User: The target is a DUF3144 domain-containing protein from Asticcacaulis.
Target sequence: MTQQTTDPDFLKRVDDHIALSNEHIKGANGARVAMSGTFAAARFTAWMCANSDGSGERMKARREEAVRIFTDEFRRMFEESFDDFANNFERYRPDQA
Starting antibody Fv, with heavy chain H: and light chain L: each numbered sequentially: VH: EVQLQQFGAELVKPGASVKISCKASGYTFTNYWMDWVKQSHGKSLEWIGDILPRTGKTVYNQKFKGKATLTVDKSSSTAYMELRSLTSEDTAIYYCARLYKLSLDHWGQGTSVTVSS VL: DIVMTQSPSSLSVSAGEKVTMSCKSSQSLGLEYTSLYHLAWYQQKPGQPPKLLISGAIRRQSGVPDRFTGSGSGTDFTLTISSVQAEDLAVYYCQNTVSDNRTFGAGTKLELK

Here is the predicted structure of the unmutated complex.
Amino acid sequence: MTQQTTDPDFLKRVDDHIALSNEHIKGANGARVAMSGTFAAARFTAWMCANSDGSGERMKARREEAVRIFTDEFRRMFEESFDDFANNFERYRPDQA
Amino acid sequence: EVQLQQFGAELVKPGASVKISCKASGYTFTNYWMDWVKQSHGKSLEWIGDILPRTGKTVYNQKFKGKATLTVDKSSSTAYMELRSLTSEDTAIYYCARLYKLSLDHWGQGTSVTVSS
Amino acid sequence: DIVMTQSPSSLSVSAGEKVTMSCKSSQSLGLEYTSLYHLAWYQQKPGQPPKLLISGAIRRQSGVPDRFTGSGSGTDFTLTISSVQAEDLAVYYCQNTVSDNRTFGAGTKLELK
Repeated sequence: MTQQTTDPDFLKRVDDHIALSNEHIKGANGARVAMSGTFAAARFTAWMCANSDGSGERMKARREEAVRIFTDEFRRMFEESFDDFANNFERYRPDQA
Repeated sequence: EVQLQQFGAELVKPGASVKISCKASGYTFTNYWMDWVKQSHGKSLEWIGDILPRTGKTVYNQKFKGKATLTVDKSSSTAYMELRSLTSEDTAIYYCARLYKLSLDHWGQGTSVTVSS
Repeated sequence: DIVMTQSPSSLSVSAGEKVTMSCKSSQSLGLEYTSLYHLAWYQQKPGQPPKLLISGAIRRQSGVPDRFTGSGSGTDFTLTISSVQAEDLAVYYCQNTVSDNRTFGAGTKLELK
């Protein structure tokens, strides 16, 4: 996964997605909004795989590789954010400290 | 509107103590850390420490342990910093600032402390 | 403690010019994706307290003109002003917001020719 020097708008797009989720939380359960965002990421990534592979047979042939690549990267991203909030909880949520 | 009100200037003698205040309004005082920052004339900003009014928990820059004491009065939404054993090195402007999402989003106007004989 | 090193210490530019200033931390402010969230930029005009300009390395605060752009990650961060205005004359400070000692850089002073 590349950072801002290779793709200068990467982090801006991340913030745009988070801003949309923050809007949705105003009228919905936070856990449900988080799950909608997670499914959207999975579905869009699978669509990009479809575009790249060019056929259902090619997609089926590499299914386990595609699943592994996505889930490994998501695990790393999630662990980083989870640990950041856990290690800095009192700074992020002083209202619950 | 979030406001942090600091007052005036303090002229104090070496060896004395001073207690400066920061009155908060326009937000829930107990839900945000209050940070304190030192700025000596013509010099950079130094983070002193902060306090969470809900719990009274403090975190200090090691450099300022023993020099600064942070307290709050929840009923008046006021944060305090006491500086003790003052020397000329303590002459500076002292700011309070509210911590929001890891950054200092609102600052007081500062209190100027001058230590002279 | 994390040391925040800003460069240059001062700049003198003409109105309308592009300005870039650097902030480097002595260690990463997070991991690959989270380092971004732990840097802030402040603007301090003469006789005024500092004002939060950018949080999370890239997020402009409300009311901050879009000529101000933050970028970077890890240890290397940049503040860019695309077309300097007279009201941008200030000292700019970066701050590490990851450690218990939330250190500031020494500042970059921007002056107009």
Every structure and every effect on binding here is computed by a structure prediction model, not measured.
Take H:L102→I, in CDR-H3. If it were adopted, would it be worth keeping for binding?

Reply: No, binding is predicted to decline, so the starting design stays the baseline. H:L102 packs against target R91 and Y92, while isoleucine keeps only Y92. In the light chain, L:E32 also loses its salt bridge with target R76, and L:H38 its packing on D84. Isoleucine is as greasy as leucine but branches differently, so shape is the likely issue.

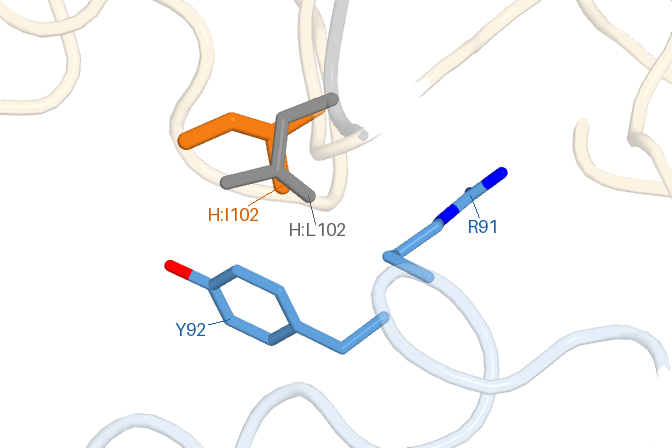
H:L102→I with target R91 and Y92; the old side chain is gray, the new one orange and the target blue. Each close-up shows one of several predicted models, with close polar atoms joined by dashes; only those that persist from model to model count as bonds in the text.

User: Next is H:W33→D in CDR-H1, a large aromatic replaced by a small acid. Would you class it as affinity-enhancing, affinity-reducing or neutral?

Reply: Affinity-reducing, by a wide margin in the prediction, and the baseline is unchanged. H:W33's side chain hydrogen-bonds to the backbone of target E90 and packs on R91 and P94. The model can't place the aspartate mutant reliably, so its contacts can't be read. The probable reason is that aspartate is too small to replace tryptophan's broad aromatic surface.

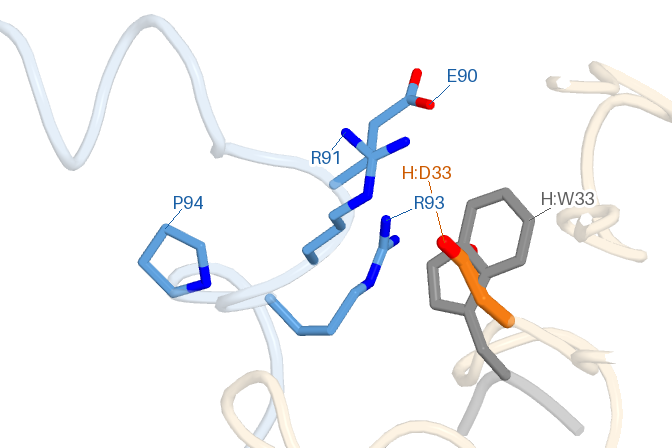
H:W33→D with target E90, R91, R93 and P94.

User: What's your verdict on L:L31→S in CDR-L1: a help, a hindrance or neither?

Reply: Neither, really; predicted binding is about the same, and the mutation isn't carried forward. Leucine packs on target E80, whereas serine hydrogen-bonds to it. Neighbouring L:E32 loses its salt bridge with target R76 and its backbone hydrogen bond to E80, but also moves out of its unfavourable closeness to E80's like charge. These gains and losses may roughly cancel.

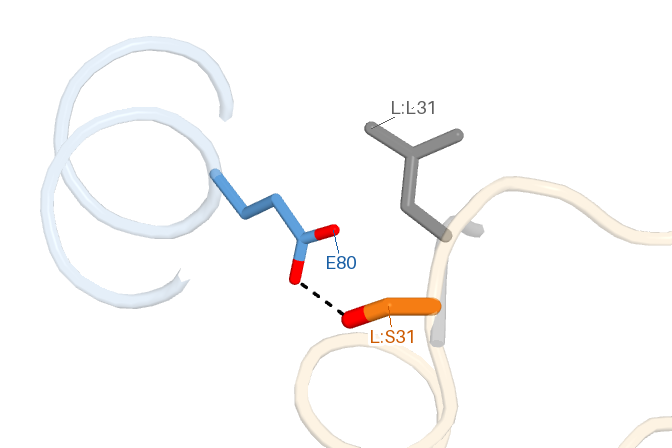
L:L31→S with target E80.

User: And H:R54→T in CDR-H2, which removes a long, positively charged side chain? Would it be worth keeping?

Reply: Not especially; binding is predicted to barely change, and the baseline keeps its arginine. H:R54 only grazes target P94, D95 and A97, and threonine still brushes P94 and A97. H:K57 no longer packs on target E90, and L:H38 no longer packs on D84. The arginine probably contributes little because its own contacts are so light.

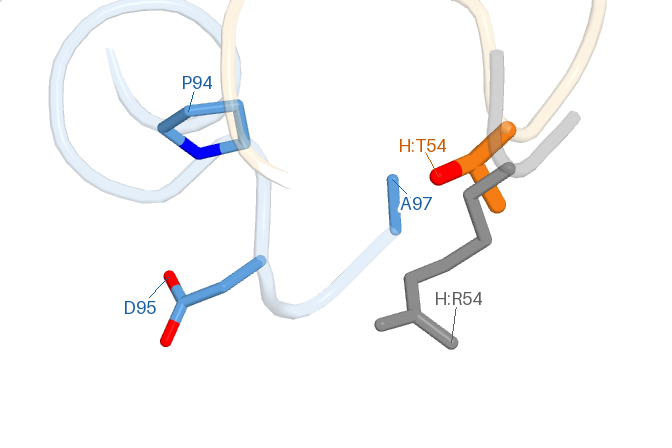
H:R54→T with target P94, D95 and A97.

User: Now L:R59→T in CDR-L2, again a long basic residue replaced by a short polar one. Enhancing, reducing or neutral?

Reply: Affinity-enhancing, according to the prediction, so this mutant becomes the new baseline. That is surprising on contacts alone: L:R59 packs on target D15 and forms a salt bridge with it, while L:T59 has a hydrogen bond instead. Neighbouring L:I58 now packs on D15 too, though L:H38 loses its packing on D84. Threonine's smaller size may let L:I58 in, but the contacts don't settle it.

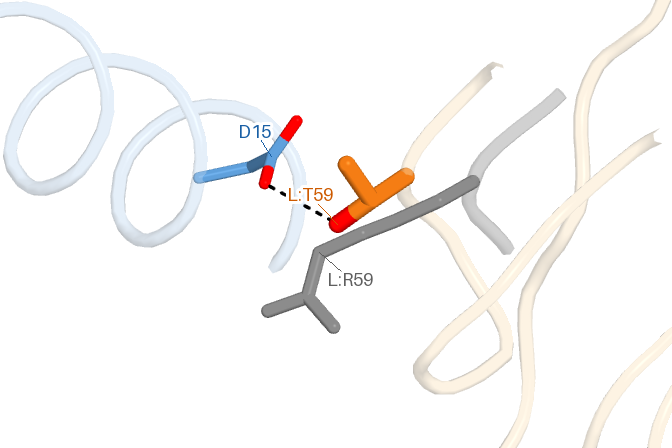
L:R59→T with target D15.

User: On that new baseline, consider H:Y32→K in CDR-H1, an aromatic exchanged for a positive charge. Help, hindrance or neither?

Reply: A hindrance, as modelled, so H:Y32 stays. The contacts offer no explanation: both tyrosine and lysine touch target P94 only lightly, and no other contact is seen to change. Losing the aromatic ring may matter in a way the contacts don't show.

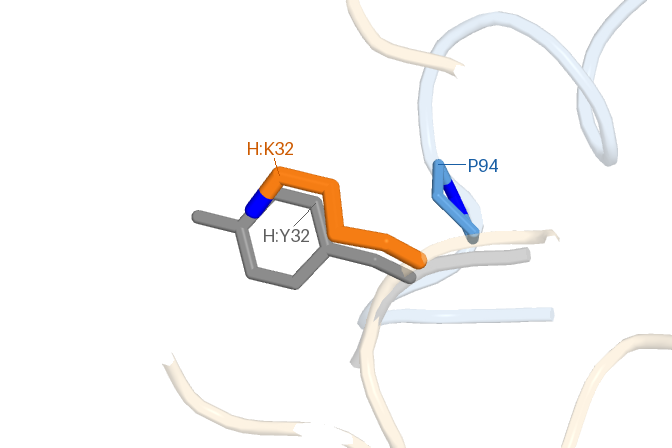
H:Y32→K with target P94.

User: What about H:L52→I in CDR-H2? The two side chains have the same atoms, arranged differently. Is it worth adopting?

Reply: No, binding is predicted to fall sharply, and the baseline stands. H:L52 packs on target P94. With isoleucine, the model no longer gives a trustworthy placement, so there are no new contacts to compare. Since greasiness and size are nearly unchanged, the position seems sensitive to side-chain shape.

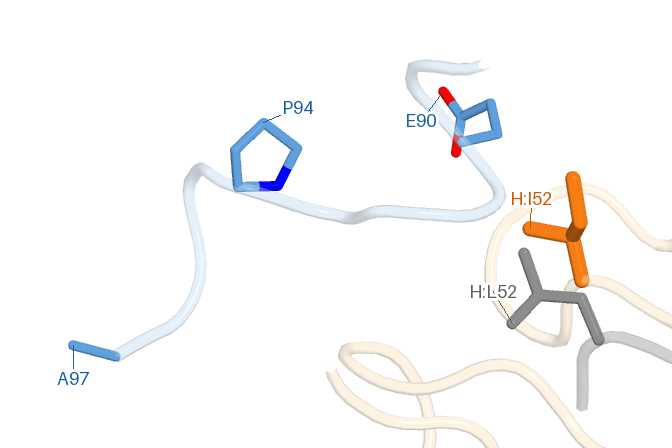
H:L52→I with target E90, P94 and A97.

User: Then a triple mutant, H:L52→Y/L:L31→H/L:V98→M, touching CDR-H2, CDR-L1 and CDR-L3. How would you classify it?

Reply: Affinity-reducing, and strongly so in the prediction; none of the three mutations is kept. In the baseline, H:L52 packs on target P94, L:L31 packs on E80 and L:V98 lightly touches N88. The mutant's pose is too uncertain to show what replaces them. The drop can't be assigned to one mutation, though H:L52→I alone already suggests that position 52 tolerates little.

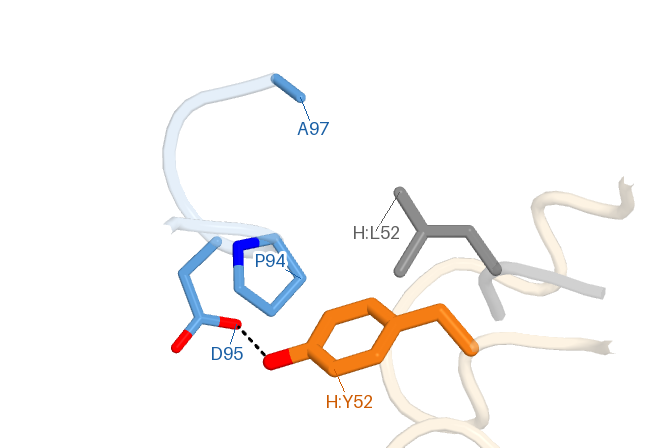
H:L52→Y, from the triple mutant, with target P94, D95 and A97.

User: Try the same heavy-chain position alone, with H:L52→H. Does a polar ring help, hinder or do neither?

Reply: It's a hindrance, and a large one by prediction, so leucine remains in the baseline. Yet this mutant appears to gain contacts: H:H52's side chain hydrogen-bonds to the backbone of target P94 and packs on both P94 and A97. Against that, H:R54 loses its packing on A97 and H:K57 its packing on E90. Those losses look too small to account for the drop, so the contacts leave it largely unexplained.

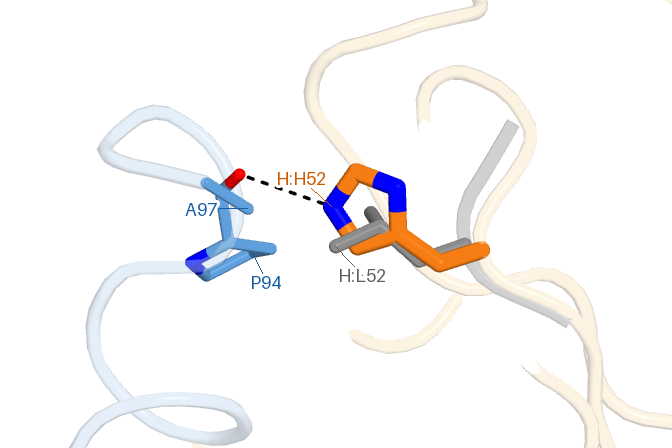
H:L52→H with target P94 and A97.

User: Move to CDR-H3 with H:L99→E, a greasy residue turned acidic. If adopted, would it be worth keeping?

Reply: Yes, binding is predicted to improve, and this mutant is the new baseline. H:L99 barely reaches target R91, whereas H:E99 forms a salt bridge with it. L:H38 also regains its packing on target D84. The likely reason is simple charge pairing: an acid suits a spot beside an arginine better than leucine does.

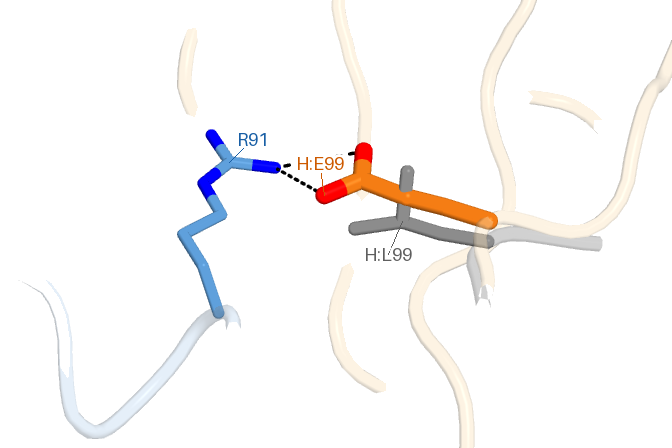
H:L99→E with target R91.

User: With H:E99 in place, how would you classify L:T34→L in CDR-L1, which swaps a small polar side chain for a larger greasy one?

Reply: Affinity-reducing, with a large predicted loss; the threonine stays. L:T34 packs on target E80, S81 and D84. The leucine mutant has no pose firm enough to interpret. A plausible reason is that leucine, bulkier and unable to hydrogen-bond through its side chain, is a poor match for such polar and acidic neighbours.

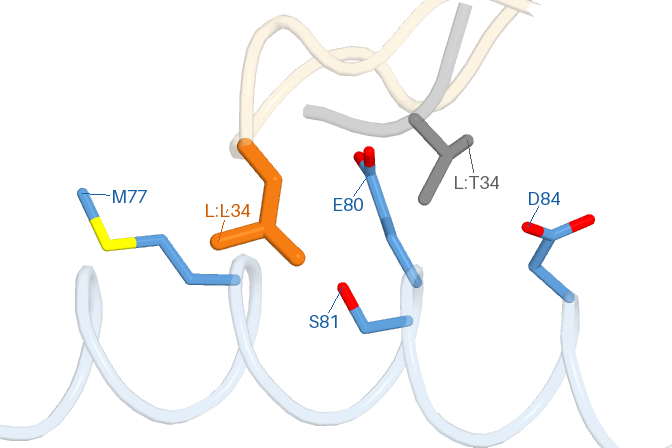
L:T34→L, laid onto the earlier design's pose, with target M77, E80, S81 and D84.

User: Give me your verdict on H:D50→N in CDR-H2, which keeps the size but drops the negative charge.

Reply: A hindrance, and a severe one in the prediction, so the baseline keeps its aspartate. H:D50 forms a salt bridge with target R91, while asparagine only skims it. L:T34 also loses packing on target S81, and L:H38 on D84. Loss of the charge is the likely cause, and the nearby H:E99 evidently doesn't make up for it.

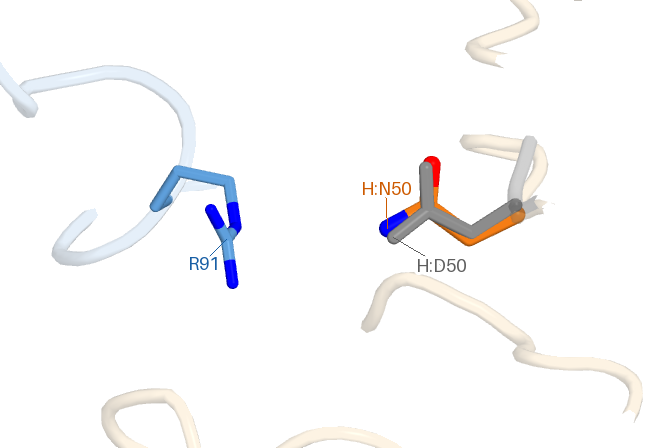
H:D50→N with target R91.

User: Here's a light-chain triple, L:L31→G/L:L36→N/L:V98→L, in CDR-L1 and CDR-L3. Is it worth keeping?

Reply: Yes, binding is predicted to improve, and all three mutations enter the baseline together. The contacts don't explain why. L:G31 only just touches target E80, where leucine packed; L:N36 still packs on L11; and L:L98 makes a faint contact with N88. Meanwhile L:T34 loses packing on S81 and D84, and L:H38 on D84. No single mutation can take the credit.

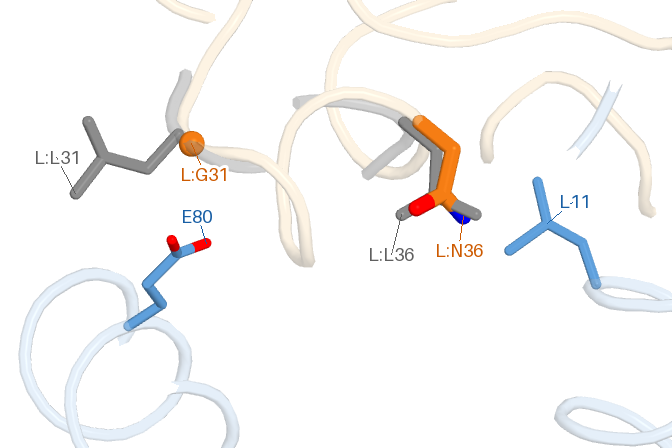
L:L31→G and L:L36→N with target L11 and E80.

User: From that baseline, take H:K57→N/L:G31→K/L:R102→W, spanning CDR-H2, CDR-L1 and CDR-L3. Enhancing, reducing or neutral?

Reply: Affinity-reducing, by a large predicted margin, and the baseline holds. There, H:K57 packs on target E90 and forms a salt bridge with it, L:G31 lightly touches E80, and L:R102 packs on R91 despite the like charges. The mutant's arrangement is too unsure to compare. Asparagine can't replace lysine's charge beside E90, which may contribute, but the three effects aren't separated.

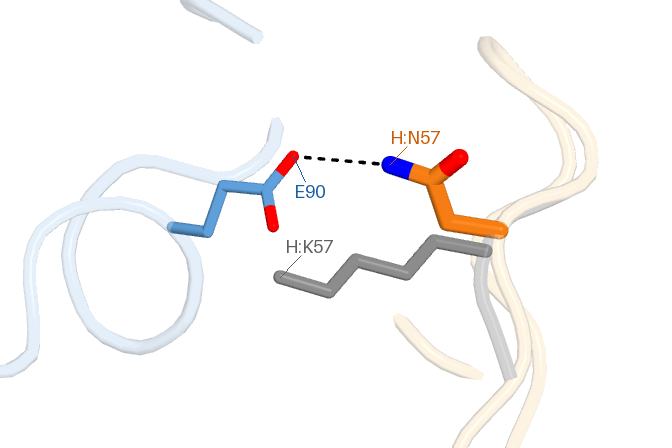
H:K57→N, from the triple mutant, with target E90.

User: And H:D50→T/H:L102→F/L:R102→K, which alters CDR-H2, CDR-H3 and CDR-L3? Help, hindrance or neither?

Reply: A hindrance, and again a large one as predicted; nothing is carried forward. H:F102 packs on target N88 as well as R91 and Y92, and H:W33 adds packing on E90. But H:T50 loses the salt bridge with R91, and L:K102 stays near R91's like charge without packing on it. The lost acid at H:50 is a reasonable suspect, since H:D50→N alone is also costly, but the other two mutations can't be cleared.

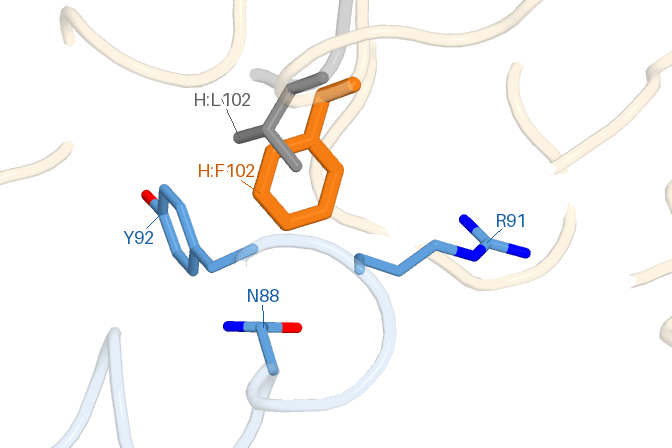
H:L102→F, from the triple mutant, with target N88, R91 and Y92.

User: Consider L:Y33→M in CDR-L1, trading an aromatic for a flexible greasy chain. Would it be worth adopting?

Reply: No, binding is predicted to decline, so L:Y33 stays in the baseline. Tyrosine hydrogen-bonds to target E73 and packs on E73, R76, M77 and E80. Methionine still packs on M77 and E80, adds F10 and keeps the backbone hydrogen bond to E80, but loses E73 and R76. Its side chain has no hydroxyl to replace the hydrogen bond to E73, which probably hurts.

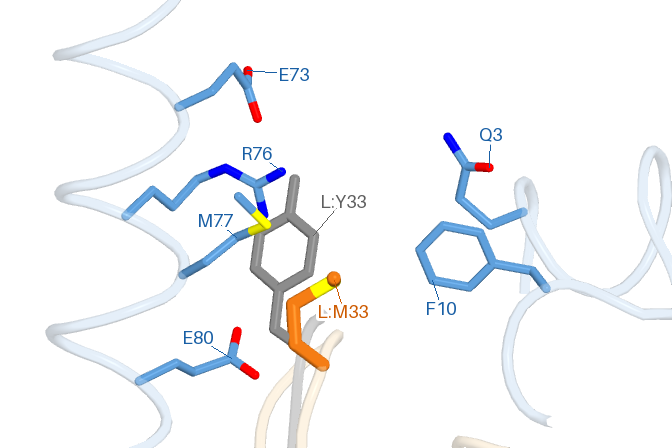
L:Y33→M with target Q3, F10, E73, R76, M77 and E80.

User: How would you classify H:T55→I in CDR-H2, a polar residue made greasy?

Reply: Neutral; predicted binding is about the same, and the baseline keeps its threonine. H:T55 lightly touches target A97, and isoleucine packs on it more fully. Alanine is small, so the extra greasy contact may be worth little.

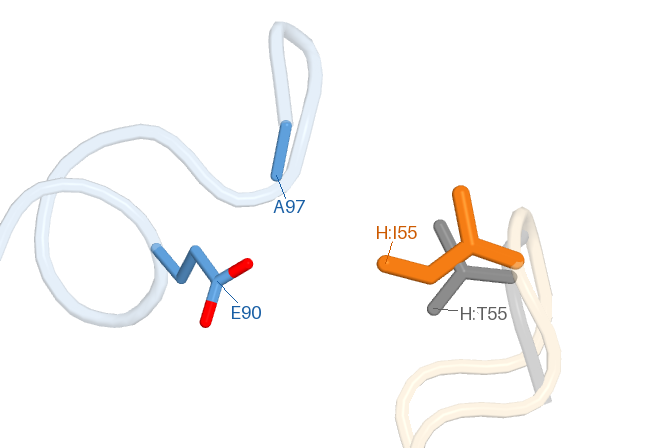
H:T55→I with target E90 and A97.

User: Which design is best overall, then?

Reply: The baseline carrying L:R59→T, H:L99→E and L:L31→G/L:L36→N/L:V98→L. It is predicted to bind far better than the starting design, though whether it really binds is unknown.
Best design: VH: EVQLQQFGAELVKPGASVKISCKASGYTFTNYWMDWVKQSHGKSLEWIGDILPRTGKTVYNQKFKGKATLTVDKSSSTAYMELRSLTSEDTAIYYCAREYKLSLDHWGQGTSVTVSS VL: DIVMTQSPSSLSVSAGEKVTMSCKSSQSLGGEYTSNYHLAWYQQKPGQPPKLLISGAITRQSGVPDRFTGSGSGTDFTLTISSVQAEDLAVYYCQNTLSDNRTFGAGTKLELK

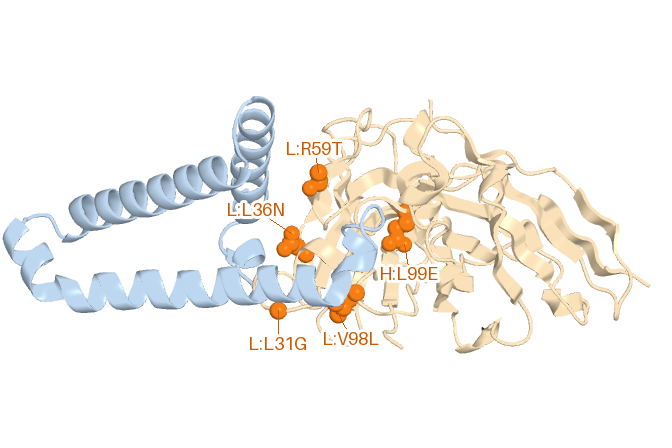
The whole final complex, with the target pale blue, the binder pale orange and the side chains that differ from the start shown as orange spheres.

User: What does this target want from a binder?

Reply: The predictions favor a heavy chain built around the target's E90–P94 stretch. Acids at H:50 and H:99 suit R91, and neutralizing H:D50 is costly. H:33 wants its tryptophan rather than a small acid. H:52 wants leucine: isoleucine and histidine each fail alone, and tyrosine fails in a combination. Leucine also beats isoleucine at H:102, while phenylalanine there is untested alone. A lysine at H:57 makes sense beside E90, but its only replacement came in a triple mutant. H:32 prefers tyrosine to lysine, for reasons the contacts don't show.

On the light chain, L:33 favors tyrosine, which can both pack and hydrogen-bond near E73, and L:34 favors a small polar residue over leucine. At L:59, threonine is preferred to arginine even though it gives up a salt bridge with D15. Glycine at L:31, asparagine at L:36 and leucine at L:98 are supported only as a set.

H:54 and H:55 look tolerant, so changes there promise little. Avoid removing charges that pair with R91, putting grease among the acids around L:34, and trusting contact gains alone: H:H52 gains contacts, yet its predicted binding is far worse.